Interviewer: How does the starting minibinder sit on its target, a SAF domain-containing protein from Cellulomonas?

The target sequence: MARGVGQRPHAVVVLARDVPYGATLTEQDLTVGDVALDPTIESIPAEQLEGLVGQVAGATLVVGSVLAPAQVGPAGPPLAGEVLVPLPLEPARMPAGGLTAGDRLLVVDTPAAQAEPPKETPVTLEASVARVGAPDLNGVVVVDLVAAAEDGPALAARAATGRFALVVLPAGEER

The starting design: NQRRQFARNNRRMIRRARRELRRSDDGRVTVRARSGGYDYVMRARRDDDSRDDDVFLEDFRIRPRQ

The predicted pose of the binder on its target:
Amino acid sequence: MARGVGQRPHAVVVLARDVPYGATLTEQDLTVGDVALDPTIESIPAEQLEGLVGQVAGATLVVGSVLAPAQVGPAGPPLAGEVLVPLPLEPARMPAGGLTAGDRLLVVDTPAAQAEPPKETPVTLEASVARVGAPDLNGVVVVDLVAAAEDGPALAARAATGRFALVVLPAGEER
Amino acid sequence: NQRRQFARNNRRMIRRARRELRRSDDGRVTVRARSGGYDYVMRARRDDDSRDDDVFLEDFRIRPRQ
Repeated sequence: MARGVGQRPHAVVVLARDVPYGATLTEQDLTVGDVALDPTIESIPAEQLEGLVGQVAGATLVVGSVLAPAQVGPAGPPLAGEVLVPLPLEPARMPAGGLTAGDRLLVVDTPAAQAEPPKETPVTLEASVARVGAPDLNGVVVVDLVAAAEDGPALAARAATGRFALVVLPAGEER
Repeated sequence: NQRRQFARNNRRMIRRARRELRRSDDGRVTVRARSGGYDYVMRARRDDDSRDDDVFLEDFRIRPRQ
């Protein structure tokens, strides 16, 4: 029973394996899927696959997902209007589930250890993870954060003092 | 919407493929499912360039159910 024109399969580009936010696409990252799509769903025709090699993932790309044109581009993070801030994390500060590229965070300003509880709502800054480094010999991981350019100095100050806490936000479904 | 439905179903199928690949002698599996008026077929192999639980998707189809 036909469901309309958007129900016919089309050969489109699909992720053959996971690609982190900010990574450069290789031929091995991509494959072809024959997928019945609603015409309003953005996809890339399979014949354009080779032109995607060398482009950069502007979102975390998950194996089996249909690649949309908005999810790739010629430049990686930080994009125009953004900055990248390295944040060293000691093991105790790392979420138990770890961090991965594309994760969204709030970086919450915290008072000095002996300070009284804050009387005002703590200042928070939003950031996304661009990349997570390997642990050093002490287990410290440098996480590259991407944020709006105006937030860069505040984030860098928090990274330098170590007076911050992380809140992991829900994953975005339409990046 | 259709993108979210497919993404959820694809994640489930990839998890199943990963489990089956751990037991596969030739490092390949075909996973089939029916959901939401669609038939799904995935062909996957073990990604030898990474850890044992990684999946490489070779082929993928989603078709309306007859």

Designer: The binder's third strand runs along the target, with backbone hydrogen bonds from Leu57, Phe60 and Ile62 to target Ala16, Asp34 and Ala36. Its helix lies against target Leu37, Ile41 and the loop around Gly64. All structures and binding effects here are predicted by computation, not measured.

Interviewer: In the first round, do D49L, L57F and R61K mature affinity?

Designer: No, predicted affinity erodes badly, and no reliable pose emerges. Binder Asp49 and Arg61 only graze the target, whereas Leu57 rests on target Ala16. Phenylalanine may fit poorly there, though the mutations can't be separated.

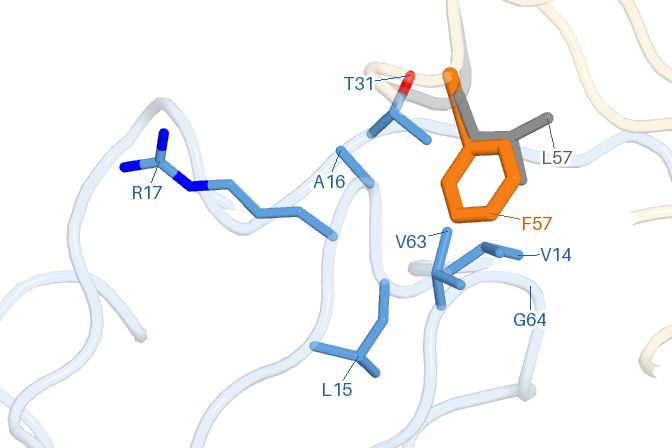
L57F laid onto the earlier pose near target Ala16 and Thr31, with the old side chain gray, the new orange and target residues blue. In every panel, a dashed line is a polar contact in that particular model; the description keeps to bonds found in a majority of the models.

Interviewer: Does R61Y alone bind more tightly or more loosely?

Designer: More loosely, by prediction, with no dependable pose. Binder Arg61 only brushes target Asp34. Its charge may help near that acid, but so faint a contact explains little.

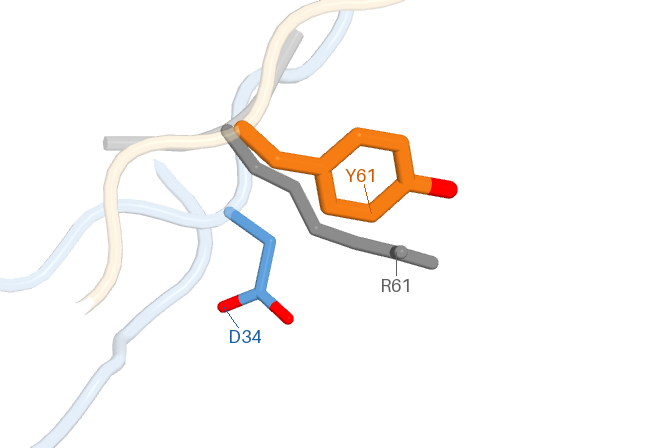
R61Y beside target Asp34.

Interviewer: Would Y38L, V55S and E58S improve the working design?

Designer: No, they are a large predicted setback, leaving the pose uncertain. Binder Tyr38 hydrogen-bonds to target Gln7, which leucine cannot do. Val55 and Glu58 lie in the third strand, the latter bonding to target Thr31, and serines might weaken that strand.

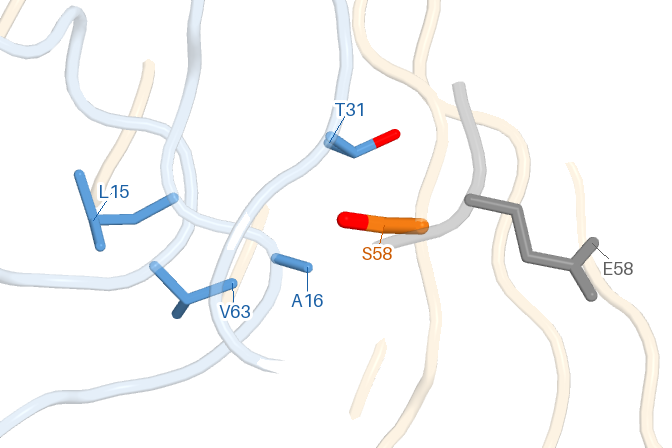
E58S laid onto the earlier pose near target Ala16 and Thr31.

Interviewer: Does L57Y reduce affinity?

Designer: Yes, sharply in the prediction, and the binder finds no convincing placement. This isolates position 57: an aromatic ring probably cannot fit where leucine nestles against target Ala16 while keeping the backbone bonded.

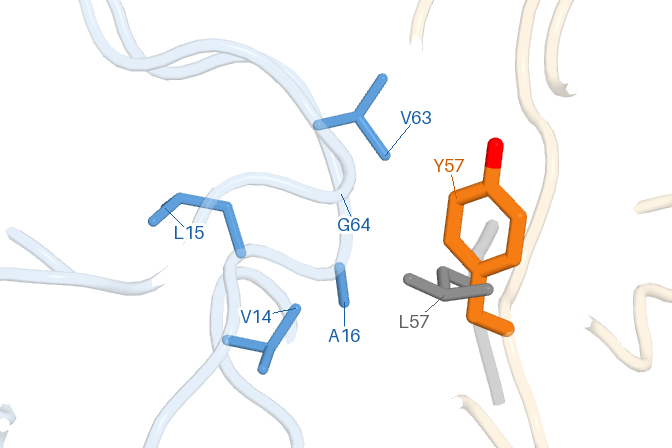
L57Y near target Val14, Ala16 and Val63.

Interviewer: Do M42R, D59G and F60Q disrupt association?

Designer: Yes, modelled association suffers severely, with no settled pose. Binder Met42 has no lasting target contact and Asp59 hardly any, but Phe60 covers target Val14 and Val35. Polar glutamine may suit those valines poorly, and glycine may loosen the strand.

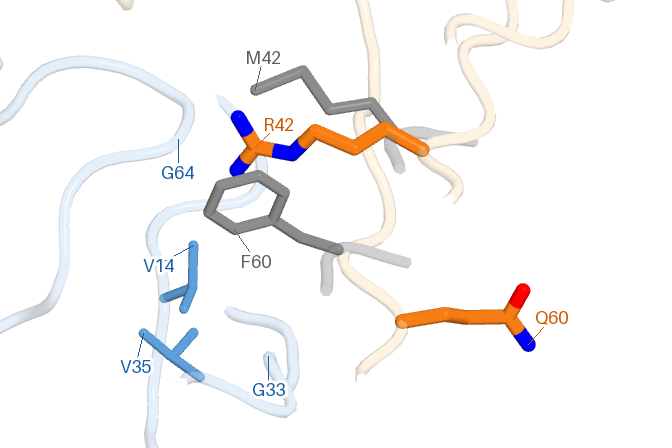
F60Q and M42R laid onto the earlier pose, with target Val14 and Val35.

Interviewer: With Y38L, E58N and I62H, does the binder hold on more tightly?

Designer: Seemingly not; its predicted grip loosens greatly and the pose is unresolved. Binder Ile62 pairs with target Asp34 and Ala36 and leans on Val35, so a polar ring there is a suspect. But the contacts of Tyr38 and Glu58 are also at stake.

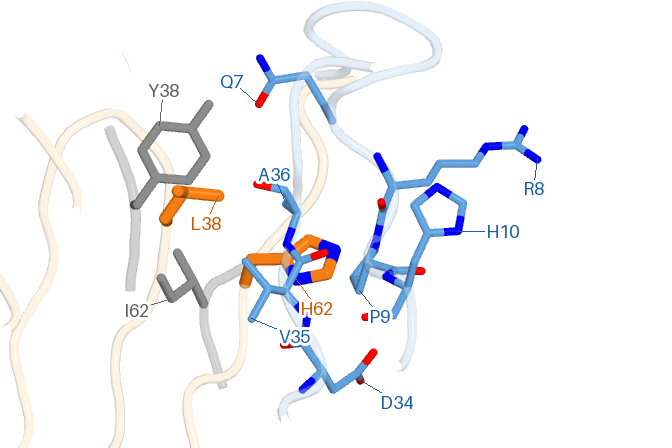
I62H and Y38L laid onto the earlier pose near target Gln7, Val35 and Ala36.

Interviewer: Is F56V an affinity-maturing mutation?

Designer: Yes, predicted affinity rises, and it enters the working design. Binder Phe56 lies against target Ala16 and Gln28, while valine just skims Ala16, and binder Phe60 gains contact with target Gly33. Perhaps the smaller, strand-favoring valine lets the strand settle better.

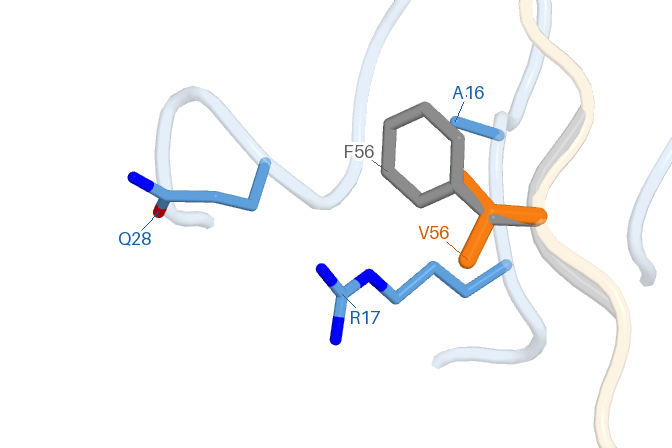
F56V near target Ala16, Arg17 and Gln28.

Interviewer: Do R4W, F6Y and R61Y make binding tighter or looser?

Designer: Much looser, as computed, with no trustworthy pose. Binder Arg4 now only grazes target Glu174, and Phe6 sits on target Val35 and Leu37. R61Y is unfavorable alone in the starting design, so the helix mutations need not be responsible.

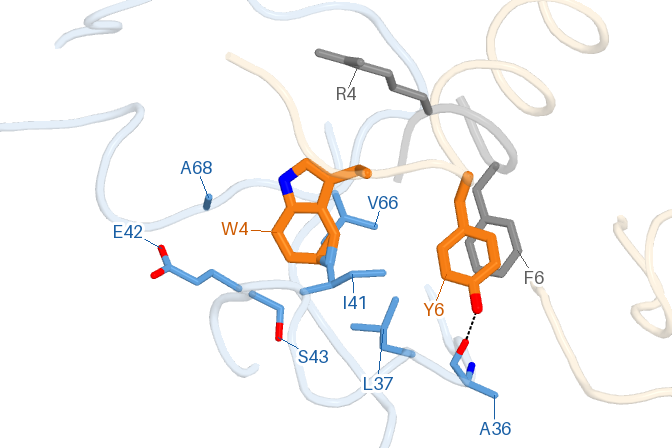
F6Y and R4W near target Leu37, Ile41 and Val66.

Interviewer: Would swapping in Q2D be an improvement?

Designer: No, it is a major predicted setback. Binder Gln2 hydrogen-bonds to the backbone of target Ala36 and Asp38 and rests on Leu37; aspartate merely brushes Ile41. Binder Phe6 and Phe60 lose packing too. Aspartate lacks the amide's hydrogen-bond donor, and Asp38 may repel it.

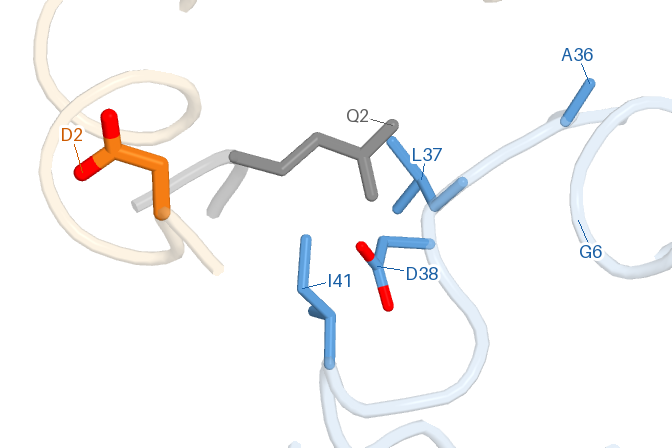
Q2D near target Ala36, Leu37 and Asp38.

Interviewer: Does L57A reduce affinity?

Designer: Yes, predicted affinity falls. Alanine keeps the bond and packing with target Ala16 but misses Thr31, which Leu57 now reaches. Binder Phe60 shifts from target Gly33 and Val35 to Thr31. Despite new helix contacts, alanine seems too small for this space.

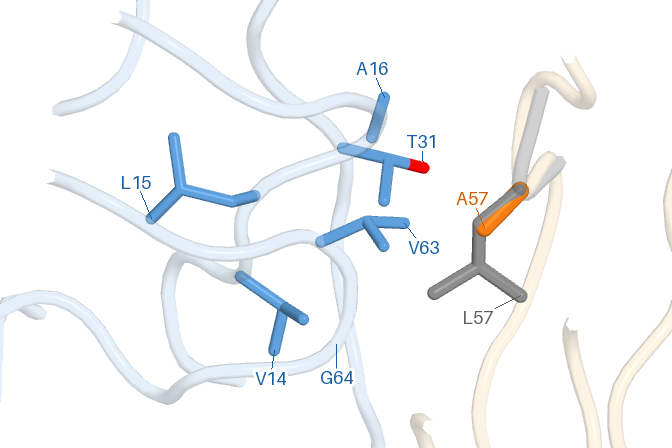
L57A near target Ala16 and Thr31.

Interviewer: Do R3K, R45F and L57M disrupt association?

Designer: Yes, heavily in the model, which yields no firm pose. Binder Arg3 bonds to the backbone of target Glu42 and Val66, while Arg45 sits near the like-charged target Arg17. Relieving any repulsion there is apparently not enough. Methionine may fit less well than Leu57, but no mutation is isolated.

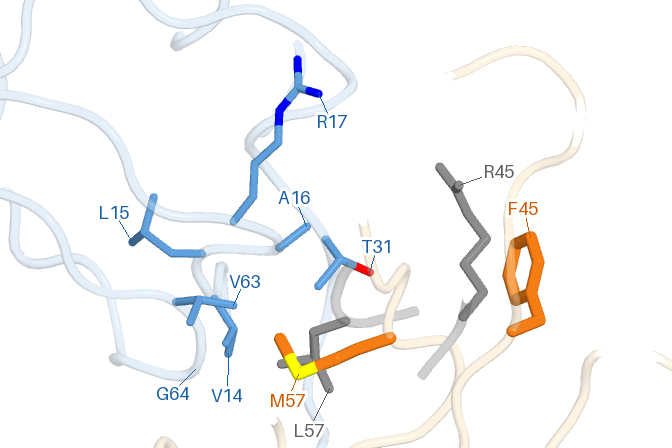
L57M and R45F near target Ala16, Arg17 and Thr31.

Interviewer: Does the I62L variant hold on more tightly?

Designer: Seemingly not; its modelled grip loosens. Leucine touches target Val35 and Ala36 but loses Ile62's backbone bonds to Asp34 and Ala36. Binder Gln2 also lets go of Ala36, although the helix gains packing elsewhere. Isoleucine's branching next to the backbone probably helps keep the strand extended.

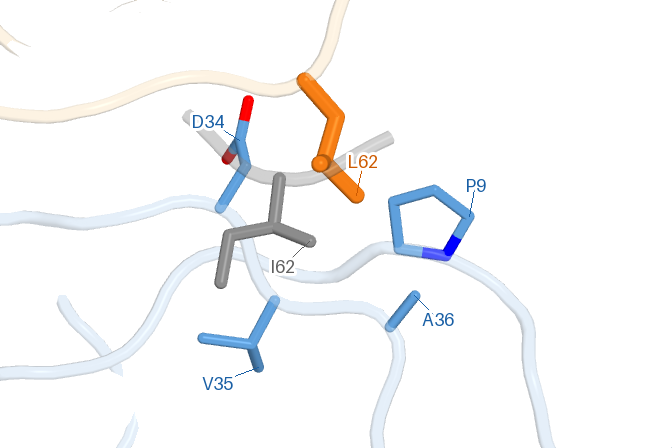
I62L near target Asp34, Val35 and Ala36, with the old binder laid onto the new pose.

Interviewer: Would Q2E, R3E and I62L mature affinity?

Designer: No, computed affinity erodes steeply, without a credible pose. I62L is already unfavorable, and glutamates cannot donate the side-chain hydrogen bonds that binder Gln2 and Arg3 offer the target's backbone. Negative charge near target Asp38 and Glu42 may add to the cost.

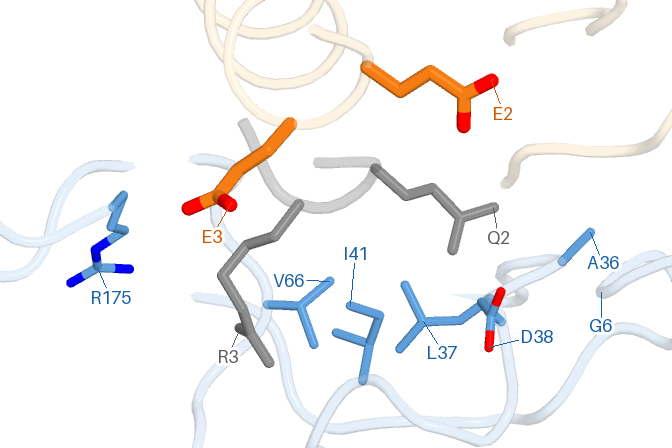
Q2E and R3E laid onto the earlier pose near target Asp38, Ile41 and Val66.

Interviewer: Do I14V, Y38L and F60L bind more tightly or more loosely?

Designer: More tightly, by prediction, and all three carry forward. Binder Val14 still meets target Val63, Leu38 gives up only a faint touch on target Ala36, and binder Asn10 gains packing against target Gly64. Leu60 keeps its backbone bond to target Asp34 but loses the ring's packing. The contacts don't clearly explain the gain.

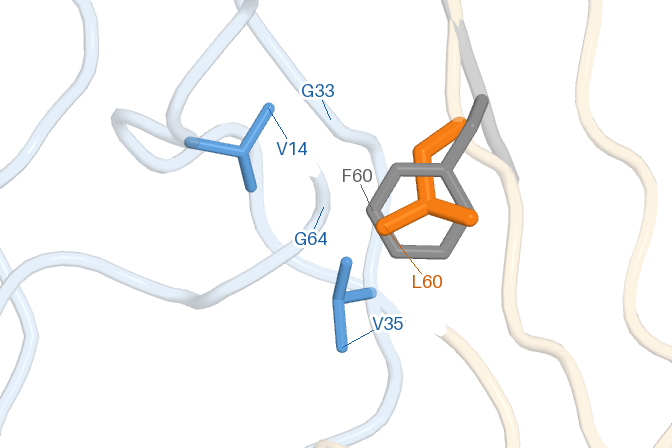
F60L near target Val14, Gly33 and Val35.

Interviewer: Would R3L, F6Y and S35A improve the working design?

Designer: Yes, a predicted improvement, and all are kept. Binder residue 3 trades its hydrogen bonds for nonpolar contact with target Ile41. Residue 6 leaves target Val35 and Leu37 for Ser65 and Val66, and bonds to Gly64's backbone, plausibly through the new hydroxyl. Binder Asn10 switches its bond from Gly64 to Val63, and binder Ile62 reaches Leu37. Residue 35 makes no lasting contact either way. Credit belongs to the set.

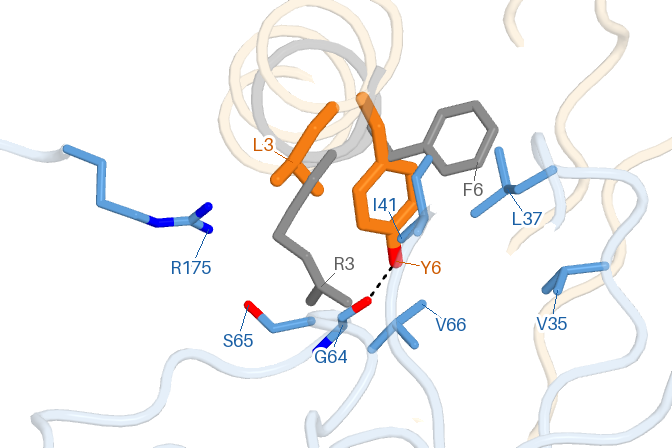
R3L and F6Y near target Ile41, Gly64 and Val66.

Interviewer: Do Y6I, L57F and D59E reduce affinity?

Designer: Yes, the predicted drop is large, and no clear pose remains. Isoleucine cannot supply binder Tyr6's hydrogen bond to target Gly64, and a ring at 57 may again crowd target Ala16 and Thr31. Binder Asp59 scarcely meets target Val32, but its role isn't isolated.

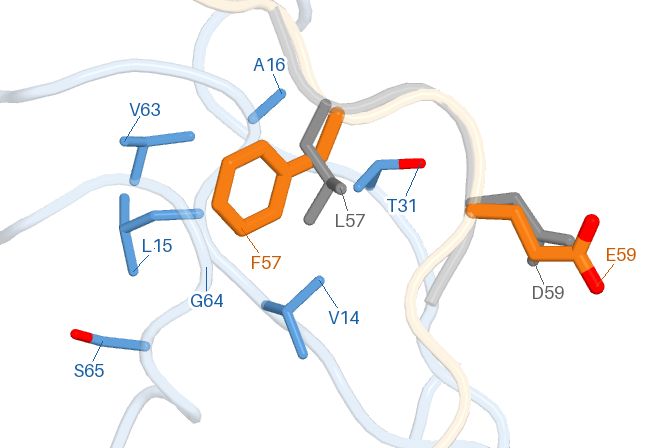
L57F and D59E laid onto the earlier pose near target Ala16 and Thr31.

Interviewer: Which design comes out best overall?

Designer: The one carrying R3L, F6Y, I14V, S35A, Y38L, F56V and F60L. It is predicted to bind far better than the start, with a confidently modelled interface.

Its sequence: NQLRQYARNNRRMVRRARRELRRSDDGRVTVRARAGGLDYVMRARRDDDSRDDDVVLEDLRIRPRQ

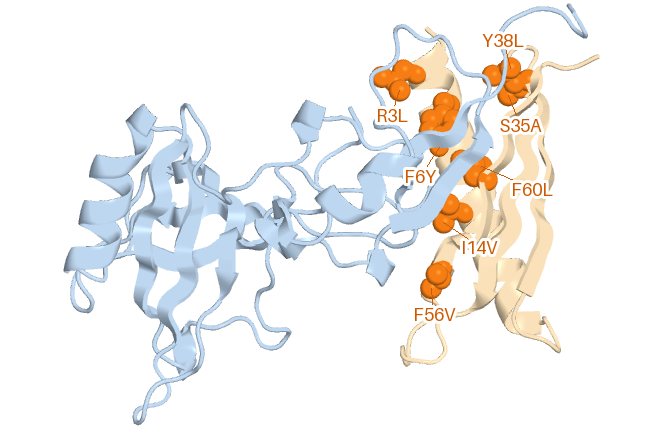
The final complex, target pale blue and binder pale orange, with side chains that differ from the start as orange spheres.

Interviewer: What does this target want from a binder?

Designer: The predictions favor a strand bonded to target Ala16, Thr31, Asp34 and Ala36, with a small branched valine at binder position 56, leucine at 57 and isoleucine at 62. Leucine serves at 60, and the salt bridges from binder Asp47 to target Arg17 and binder Arg63 to target Asp34 persist.

On the helix, they favor a neutral amide at 2 and, as a set, leucine at 3 against target Ile41 and tyrosine at 6 by target Gly64, with binder Asn10 and Val14 meeting target Val63. They disfavor an acid at 2, an aromatic ring or alanine at 57, tyrosine at 61 and leucine at 62.